Student: The target is a FlgN family protein from Methylococcaceae.

Target sequence: MTIIENTCPITARLILNGLYLTQQLHDQLNLEAEALKSMQHAESIINIVASKKHLVGQLEQFNTQLSQLLATEKLANNQQDIEEYFQRAETAGLAVSEMADNWAQMRLLWTKCRSLNEQNGASIELLKRHVDRSLHILKGKPQSANTYGPDGSSKSEPFTRSLISV

Starting binder: DDDDDDGDESELQKNLRNVKRYSYSDKELEAIKILVKIQKAIEELKAIIENSDDDDEDKEELRELLETLYEMYEEAASVLNQ

Modelled complex:
Amino acid sequence: MTIIENTCPITARLILNGLYLTQQLHDQLNLEAEALKSMQHAESIINIVASKKHLVGQLEQFNTQLSQLLATEKLANNQQDIEEYFQRAETAGLAVSEMADNWAQMRLLWTKCRSLNEQNGASIELLKRHVDRSLHILKGKPQSANTYGPDGSSKSEPFTRSLISV
Amino acid sequence: DDDDDDGDESELQKNLRNVKRYSYSDKELEAIKILVKIQKAIEELKAIIENSDDDDEDKEELRELLETLYEMYEEAASVLNQ
């Protein structure tokens, strides 16, 4: 049994998993875009960012494993050499159509993820500028209002100070 | 992005780098965290105002602060929809 006959089933399963991870990243980027538009639950954006970072880490693992499989054929991890891997597997009589379709679908999702990420990033930059301006306005407000405890007692510092301490 | 000079870098790594570039700096996440604090402060302030006496002289000042916080949050949301 040739090397490619041994690795091809593993590569097919790896590409399917990569597609699944990329779909999850795309879903998170869409949820982020929706959360930025509504802003009803700003805390959800923090959770989405954490989920995206986790998925990026898993995709980096996927990418390393794919590079290792391509290296068994002395191929690099790029589109041309991935197509060469598929061609060698097909020449060896292995079924490649599903693996190639999954790879093509994953590439389409990467384009969508890039576009969403650029859009969401631009939205966050606009939001940051607005928040910075709003904090300057809030710092100019009178400091007579104090924070209160549950029993109605006043605390020692103005209410607005807790917002600025972020 | 066609101008990278490596040729060996995977297409996935290019996309992951783009996600990381637009993923948020600590300062950008601070903006979101400030908005979360404003949202929580609006809730707290509503409760304080609802439980205060009608004769409380600070009540009108608290309402003005509540309106300011509400406007800050609503303007942030509207910036992203325009």
């Amino acid at each position: 049994m040739t090397i490619i006959e041994n690795t091809c089933p593993i590569t097919a399963r790896l590409i399917l998993n990569g597609l699944y991870l990329t779909q999850q990243l795309h879903d998170q980027l869409n949820l982020e875009a929706e959360a930025l538009k509504s802003m009803q639950h700003a805390e959800s954006i923090i959770n989405i960012v954490a989920s995206k970072k986790h998925l990026v880490g898993q995709l980096e693992q996927f990418n390393t494993q794919l590079s290792q499989l391509l290296a068994t054929e002395k191929l690099a991890n790029n589109q041309q050499d991935i197509e060469e891997y598929f061609q060698r597997a097909e020449t060896a009589g292995l079924a490649v159509s599903e693996m190639a379709d999954n790879w093509a679908q994953m590439r389409l999702l990467w384009t969508k993820c890039r576009s969403l990420n650029e859009q969401n990033g631009a939205s966050i930059e606009l939001l940051k500028r607005h928040v910075d301006r709003s904090l300057h306005i809030l710092k100019g407000k009178p400091q007579s209002a104090n924070t209160y405890g549950p029993d109605g007692s006043s605390k020692s510092e103005p209410f607005t100070r807790s917002l600025i301490s972020v | 992005d066609d101008d990278d000079d490596d040729g060996d870098e995977s297409e996935l790594q290019k996309n992951l780098r783009n996600v990381k570039r637009y993923s948020y700096s600590d300062k950008e996440l601070e903006a979101i965290k400030i908005l979360v604090k404003i949202q929580k402060a609006i809730e707290e302030l509503k409760a304080i105002i609802e439980n205060s006496d009608d004769d409380d002289e600070d009540k009108e000042e608290l309402r003005e602060l509540l309106e300011t916080l509400y406007e800050m949050y609503e303007e942030a949301a509207s910036v992203l929809n325009q």

Tutor: Every structure and outcome here is computed, so each verdict comes from prediction rather than an assay.

Student: How would you rate S10F, I34L and N81G as a modification to the binder?

Tutor: Harmful, by prediction. The binder's Ser10 and Asn81 originally hydrogen-bond to the target's Asn63 and Lys37 backbone, while Ile34 rests on target Val131 and Leu135. Losing those polar side chains may matter, but the variant has no reliable pose to inspect. The start remains the incumbent, our best design so far.

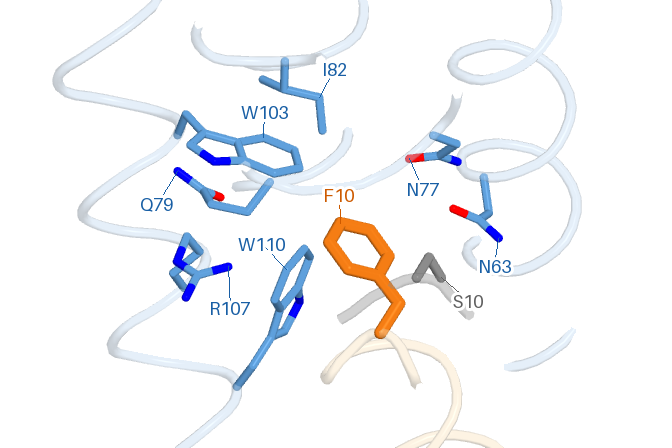
S10F near target Asn63 and Asn77, with the old side chain gray, the new one orange and target residues blue. The close-ups each come from a single predicted structure, whose polar contacts are dashed; some don't hold up in repeat predictions, and the text doesn't count them.

Student: If the binder carried N15F, E30W and K40Y, would binding get stronger?

Tutor: No, predicted binding stays about the same, so the incumbent stands. In the binder's first helix, Phe15 trades asparagine's contact with target Trp110 for Leu25, Cys113 and Arg114. The pose shifts, and neither Trp30 nor Tyr40 finds a steady partner.

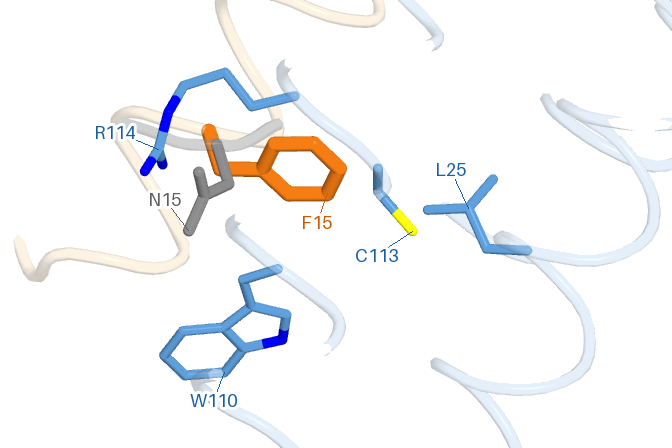
N15F with target Leu25, Trp110, Cys113 and Arg114.

Student: Do K33Y, I38V and A41V make the binder less effective?

Tutor: Yes, less effective in the prediction. In its second helix, Lys33 and Ile38 only graze target Ile46 and Leu163, and Ala41 touches target Phe159. The variant cannot be placed with confidence, and those light contacts don't explain the drop.

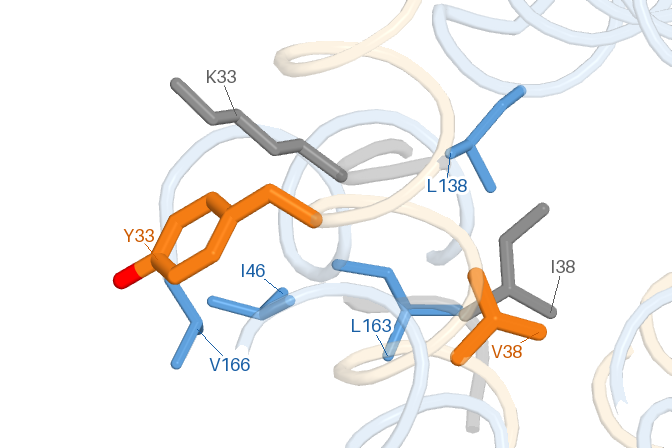
K33Y and I38V with target Ile46, Leu138, Leu163 and Val166.

Student: Are L16K and L29R bad news for binding?

Tutor: Yes, predicted binding suffers badly. Binder Leu16 lies against target Val56, Leu59 and Glu60, and binder Leu29 against Val49. No dependable pose emerges, but putting charges on these largely greasy surfaces probably costs hydration without adequate repayment.

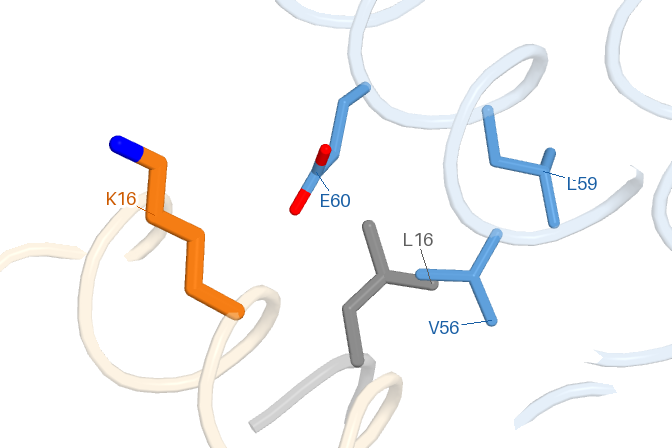
L16K laid onto the earlier pose, beside target Val56, Leu59 and Glu60.

Student: Is the pair T68W and Y73F favourable or unfavourable?

Tutor: Unfavourable, as modelled. In the binder's third helix, Thr68 hydrogen-bonds to target Lys141, and Tyr73 to the backbone of target Met39. Both swaps remove a hydroxyl, a plausible cost, though the variant's pose is too uncertain to confirm it.

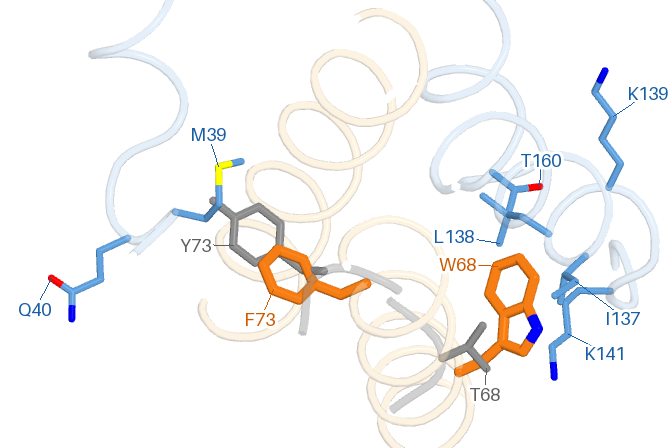
Y73F and T68W laid onto the earlier pose, near target Met39 and Lys141.

Student: How do V19S, K40R and L65M rate?

Tutor: Very harmful, the prediction says, and no trustworthy pose results. In the incumbent, Val19 touches target Asn117, Lys40 brushes Glu43, and Leu65 meets Phe159 and Thr160. Serine offers less nonpolar surface than valine and methionine is more flexible than leucine, so either might loosen the fit.

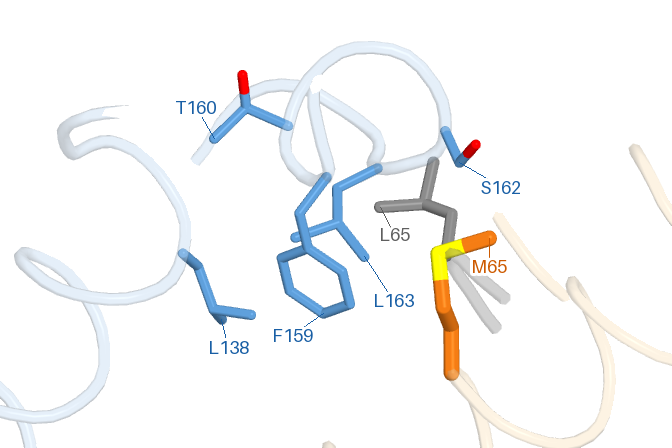
L65M with target Leu138, Phe159, Thr160 and Leu163.

Student: Would A41K with T68D strengthen binding?

Tutor: No, computed binding is about level, and neither swap is kept. The binder's Asp68 forms a salt bridge with target Arg161, replacing threonine's bond to Lys141, while Lys41 loses alanine's contact with target Phe159. Gains and losses may cancel in the shifted pose.

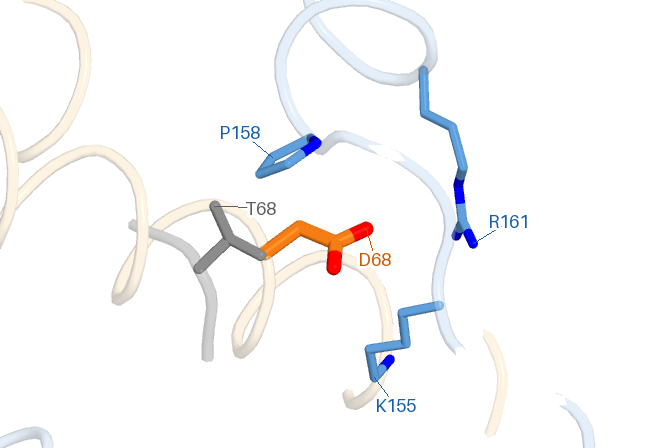
T68D near target Lys155, Pro158 and Arg161, with the old binder laid onto the new pose.

Student: Do N15F, V19F and V36I render the binder less effective?

Tutor: No, it is predicted to be more effective, and this becomes the incumbent. Binder Phe15 keeps target Trp110 and adds Leu25, Cys113 and Arg114. Phe19 extends from target Asn117 to Leu25, Leu29 and Val56, while Ile36 meets Ala42 and Glu43 as valine did. The rings seem to fill a hydrophobic patch that smaller side chains left open. N15F also appeared in a neutral step, so it cannot simply take the credit.

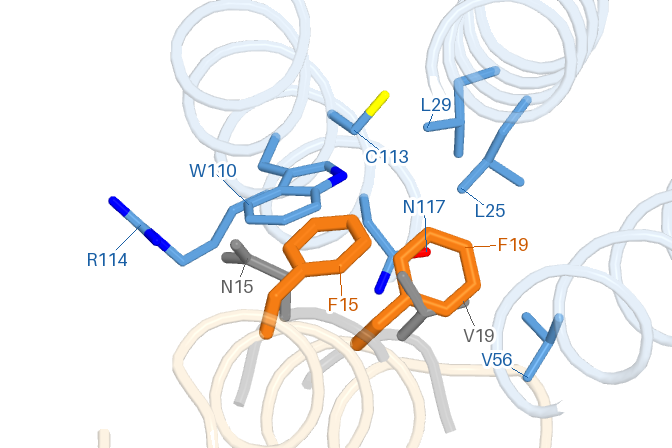
V19F and N15F with target Leu25, Leu29, Val56, Trp110 and Asn117.

Student: Is it bad news if the binder takes D1L and L35R?

Tutor: Yes, modelled binding suffers. Binder Leu35 nestles among target Met39, Leu127 and Val131, but arginine keeps only Val131 and the pose moves. A charge probably suits that nonpolar site poorly. Position 1 hardly engages the target with either residue.

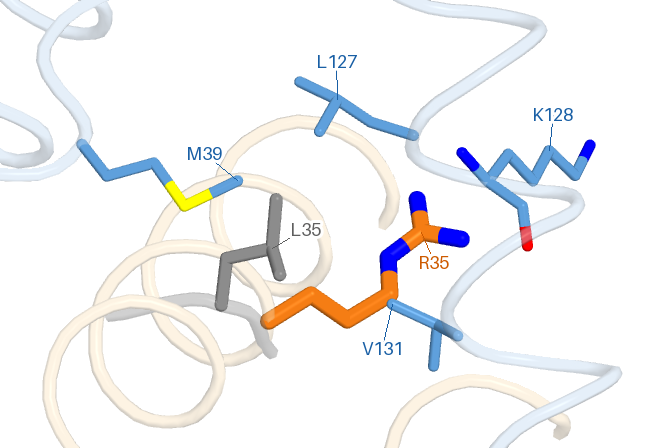
L35R with target Met39, Leu127, Lys128 and Val131.

Student: Are Y24P and A41D favourable or unfavourable?

Tutor: Strongly favourable in the prediction, giving a new incumbent. In the loop after the binder's first helix, Pro24 gives up tyrosine's hydrogen bond to target Glu32 but retains Val49 and Ile124. Asp41 stays against target Phe159 and hydrogen-bonds to Tyr148, which binder Lys37, Ile38 and Leu69 now also touch. Proline may stiffen the binder's turn while aspartate secures a target loop, though this step cannot separate their contributions.

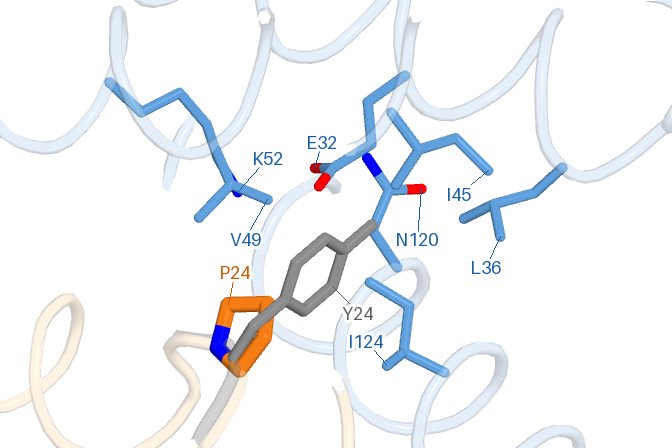
Y24P with target Glu32, Val49, Lys52 and Ile124.

Student: What rating do L12G and L69M get?

Tutor: Very harmful, most likely. Binder Leu12 sits against target Phe62, Asn63 and Trp110, whereas glycine scarcely reaches them, presumably leaving a gap and a floppier helix. Met69 also trades target Tyr148 for Leu163, so both swaps are suspect.

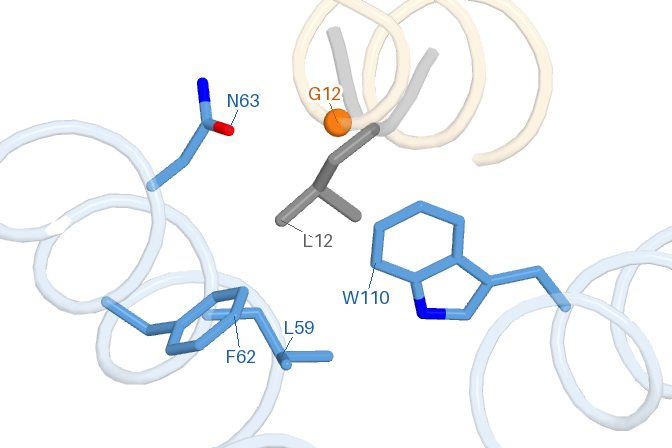
L12G with target Leu59, Phe62, Asn63 and Trp110.

Student: With K37V, Q39M and L62Y, would binding get stronger?

Tutor: No, it is expected to weaken sharply. The binder loses Lys37's contact with target Tyr148 and Gln39's hydrogen bonds to the backbone of target Met39 and Gln40. None of the new side chains makes steady contact, and the pose shifts. Valine probably lacks the reach, and methionine cannot replace an amide's bonding.

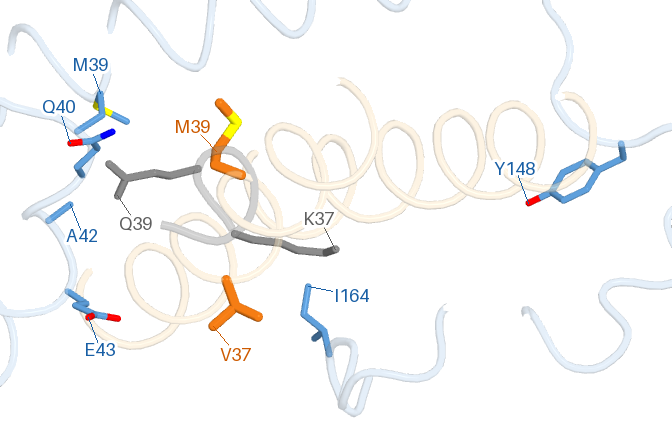
K37V and Q39M with target Met39, Gln40 and Tyr148.

Student: Do E11R, P24A and E61D leave the binder less effective?

Tutor: Yes, less effective, as computed. Binder Glu11 has a salt bridge with target Arg107; arginine puts a like charge there, which probably repels. Ala24 also loses target Val49 while keeping Ile124. Asp61 picks up target Gln143, apparently too little to compensate.

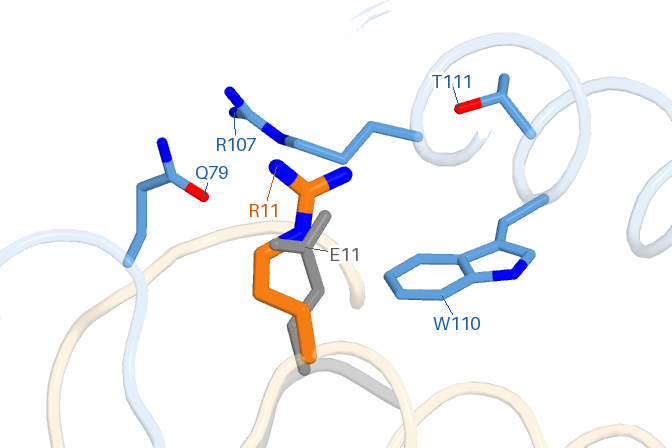
E11R with target Gln79, Arg107, Trp110 and Thr111.

Student: Are K33I, L62V and L80N bad news?

Tutor: Yes, predicted binding falls steeply. Binder Leu80 contacts target Leu36, Met39, Ser123 and Leu127. Asparagine instead hydrogen-bonds to target Ser123 and the Ala33 backbone, likely a poor exchange for that hydrophobic contact. Ile33 still meets target Ile46 and position 62 still has no steady partner, but the pose shifts.

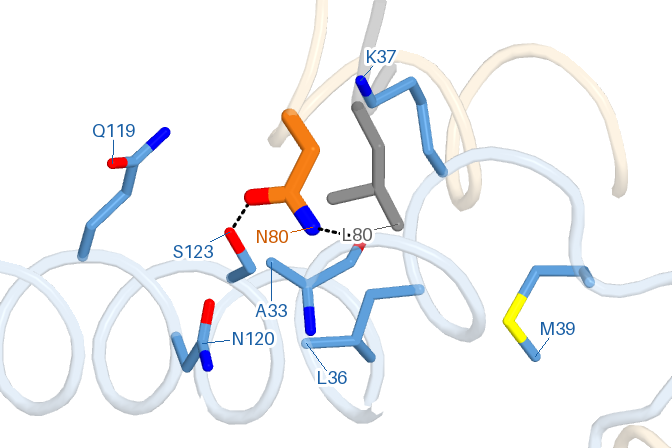
L80N with target Ala33, Leu36, Met39 and Ser123.

Student: Favourable or unfavourable: F19Q, D41W and L45V?

Tutor: Strongly unfavourable, by prediction. Binder Gln19 keeps target Leu25 and Asn117 but loses Leu29, Lys52 and Val56. Trp41 gives up the bond to target Tyr148, and both it and Val45 leave Phe159. The pose moves, perhaps because two separate anchoring regions weaken at once.

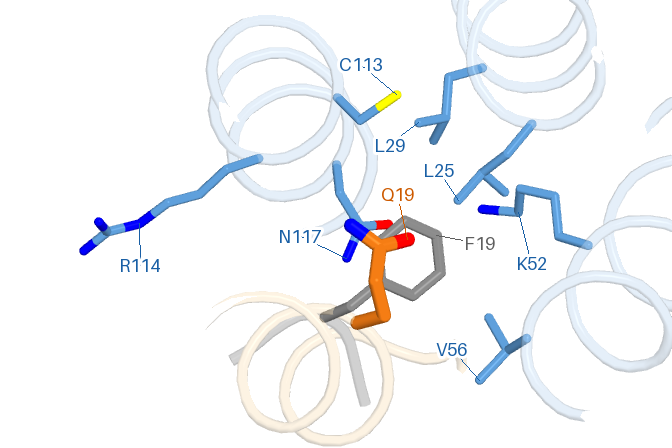
F19Q with target Leu25, Leu29, Lys52, Val56 and Asn117.

Student: How would you rate I48M, M72I and L80V?

Tutor: Beneficial in the prediction, so this is the new incumbent. Binder Met48 moves from target Phe159 to Ile164, and Ile72 preserves methionine's contacts with His130, Ser134 and Leu138. Val80 drops target Met39 but holds Leu36, Ser123 and Leu127, staying nonpolar where asparagine did not. These modest changes don't clearly explain the gain.

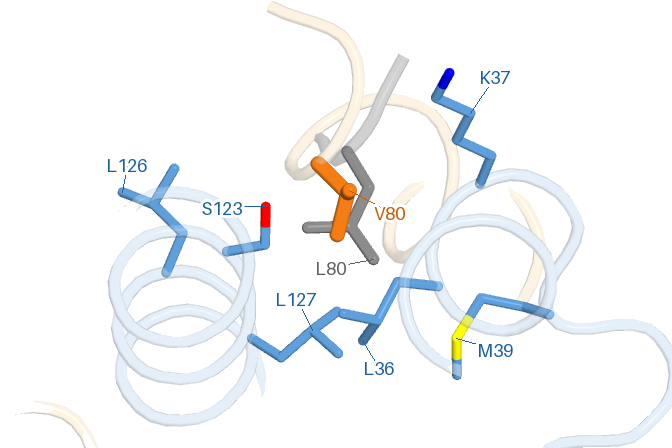
L80V with target Leu36, Met39, Ser123 and Leu127.

Student: If the binder carried P24E, I34Y and K40Y, would it bind more strongly?

Tutor: No, modelled binding weakens instead. Binder Glu24 gains a salt bridge with target Lys52 but sits near the like-charged Glu32. Tyr34 adds target Tyr148 to Val131 and Leu135, while Tyr40 forfeits lysine's salt bridge with Glu43. The electrostatic costs, and perhaps losing proline's rigidity, may outweigh the additions.

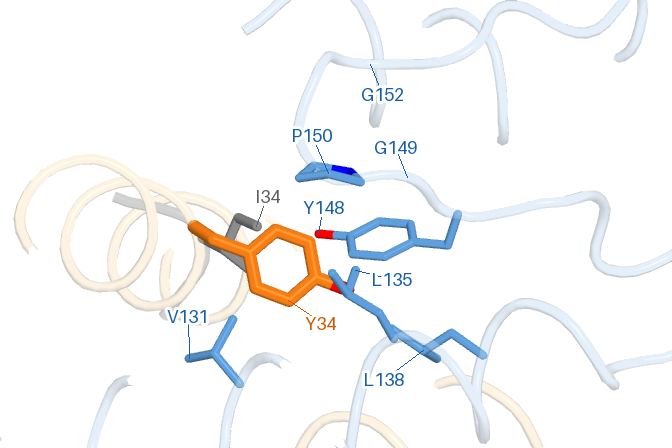
I34Y with target Val131, Leu135 and Tyr148.

Student: Do L12R, E30K and I34E render the binder less effective?

Tutor: Yes, it is predicted to be less effective. Binder Arg12 keeps leucine's partners, reaches target Trp103 and hydrogen-bonds to Asn63 and Asn77. Yet the pose shifts, and binder Glu11 loses its bridge to target Arg107. Glu34 loses target Val131, and Lys30 has no steady partner. Placing charges at two nonpolar sites probably costs more than the new bonds return.

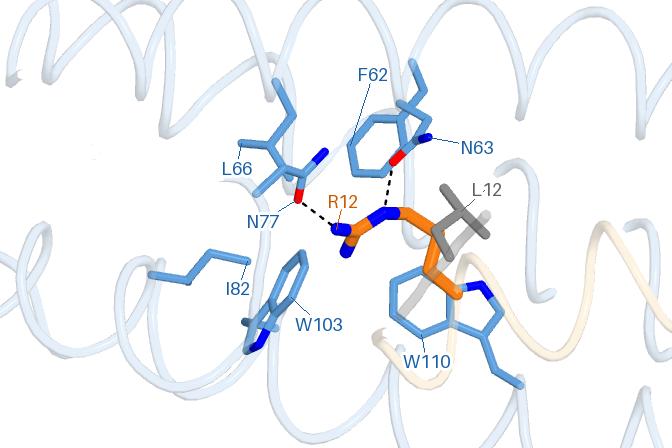
L12R with target Phe62, Asn63, Asn77, Trp103 and Trp110.

Student: Which design comes out best overall?

Tutor: The one carrying N15F, V19F, Y24P, V36I, A41D, I48M, M72I and L80V. It is predicted to bind far better than the start, with a confidently modelled interface.

Final binder: DDDDDDGDESELQKFLRNFKRYSPSDKELEAIKILIKIQKDIEELKAMIENSDDDDEDKEELRELLETLYEIYEEAASVVNQ

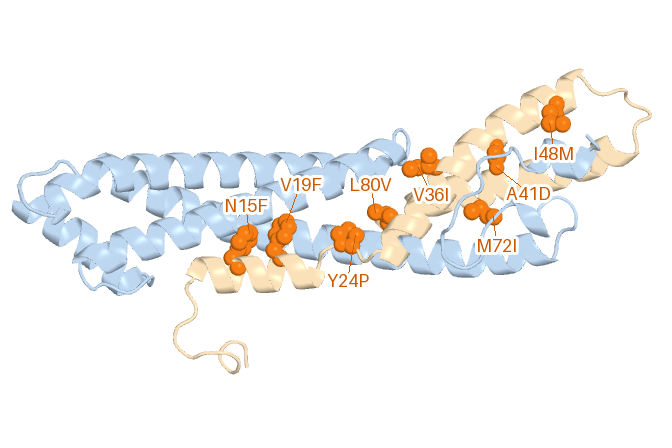
The final complex, with the target pale blue, the binder pale orange and side chains that differ from the start as orange spheres.

Student: So what does this target want from a binder?

Tutor: The predictions favour a broad hydrophobic interface with well-placed polar partners, though the swaps came in groups, so individual preferences are inferences. On the binder's first helix, they favour leucines at 12 and 16 and phenylalanines at 15 and 19, covering the target surface around Leu25, Val56, Phe62 and Trp110. Proline suits the turn at 24. Nonpolar side chains at binder 29, 34, 35 and 80 suit target Val49, Leu135, Val131 and Leu127, respectively.

Among polar contacts, they favour binder Glu11 opposite target Arg107, Lys40 opposite Glu43, and Gln39 and Tyr73 bonding to the target backbone at Gln40 and Met39. Binder Asp41 and Lys37 engage the target loop around Tyr148, with Leu45 against Phe159.

They disfavour charged or polar replacements at the hydrophobic positions, shrinking binder 12 or 19, and bringing like charges together. An added hydrogen bond or salt bridge is no guarantee of better predicted binding when it displaces a contact that already fits.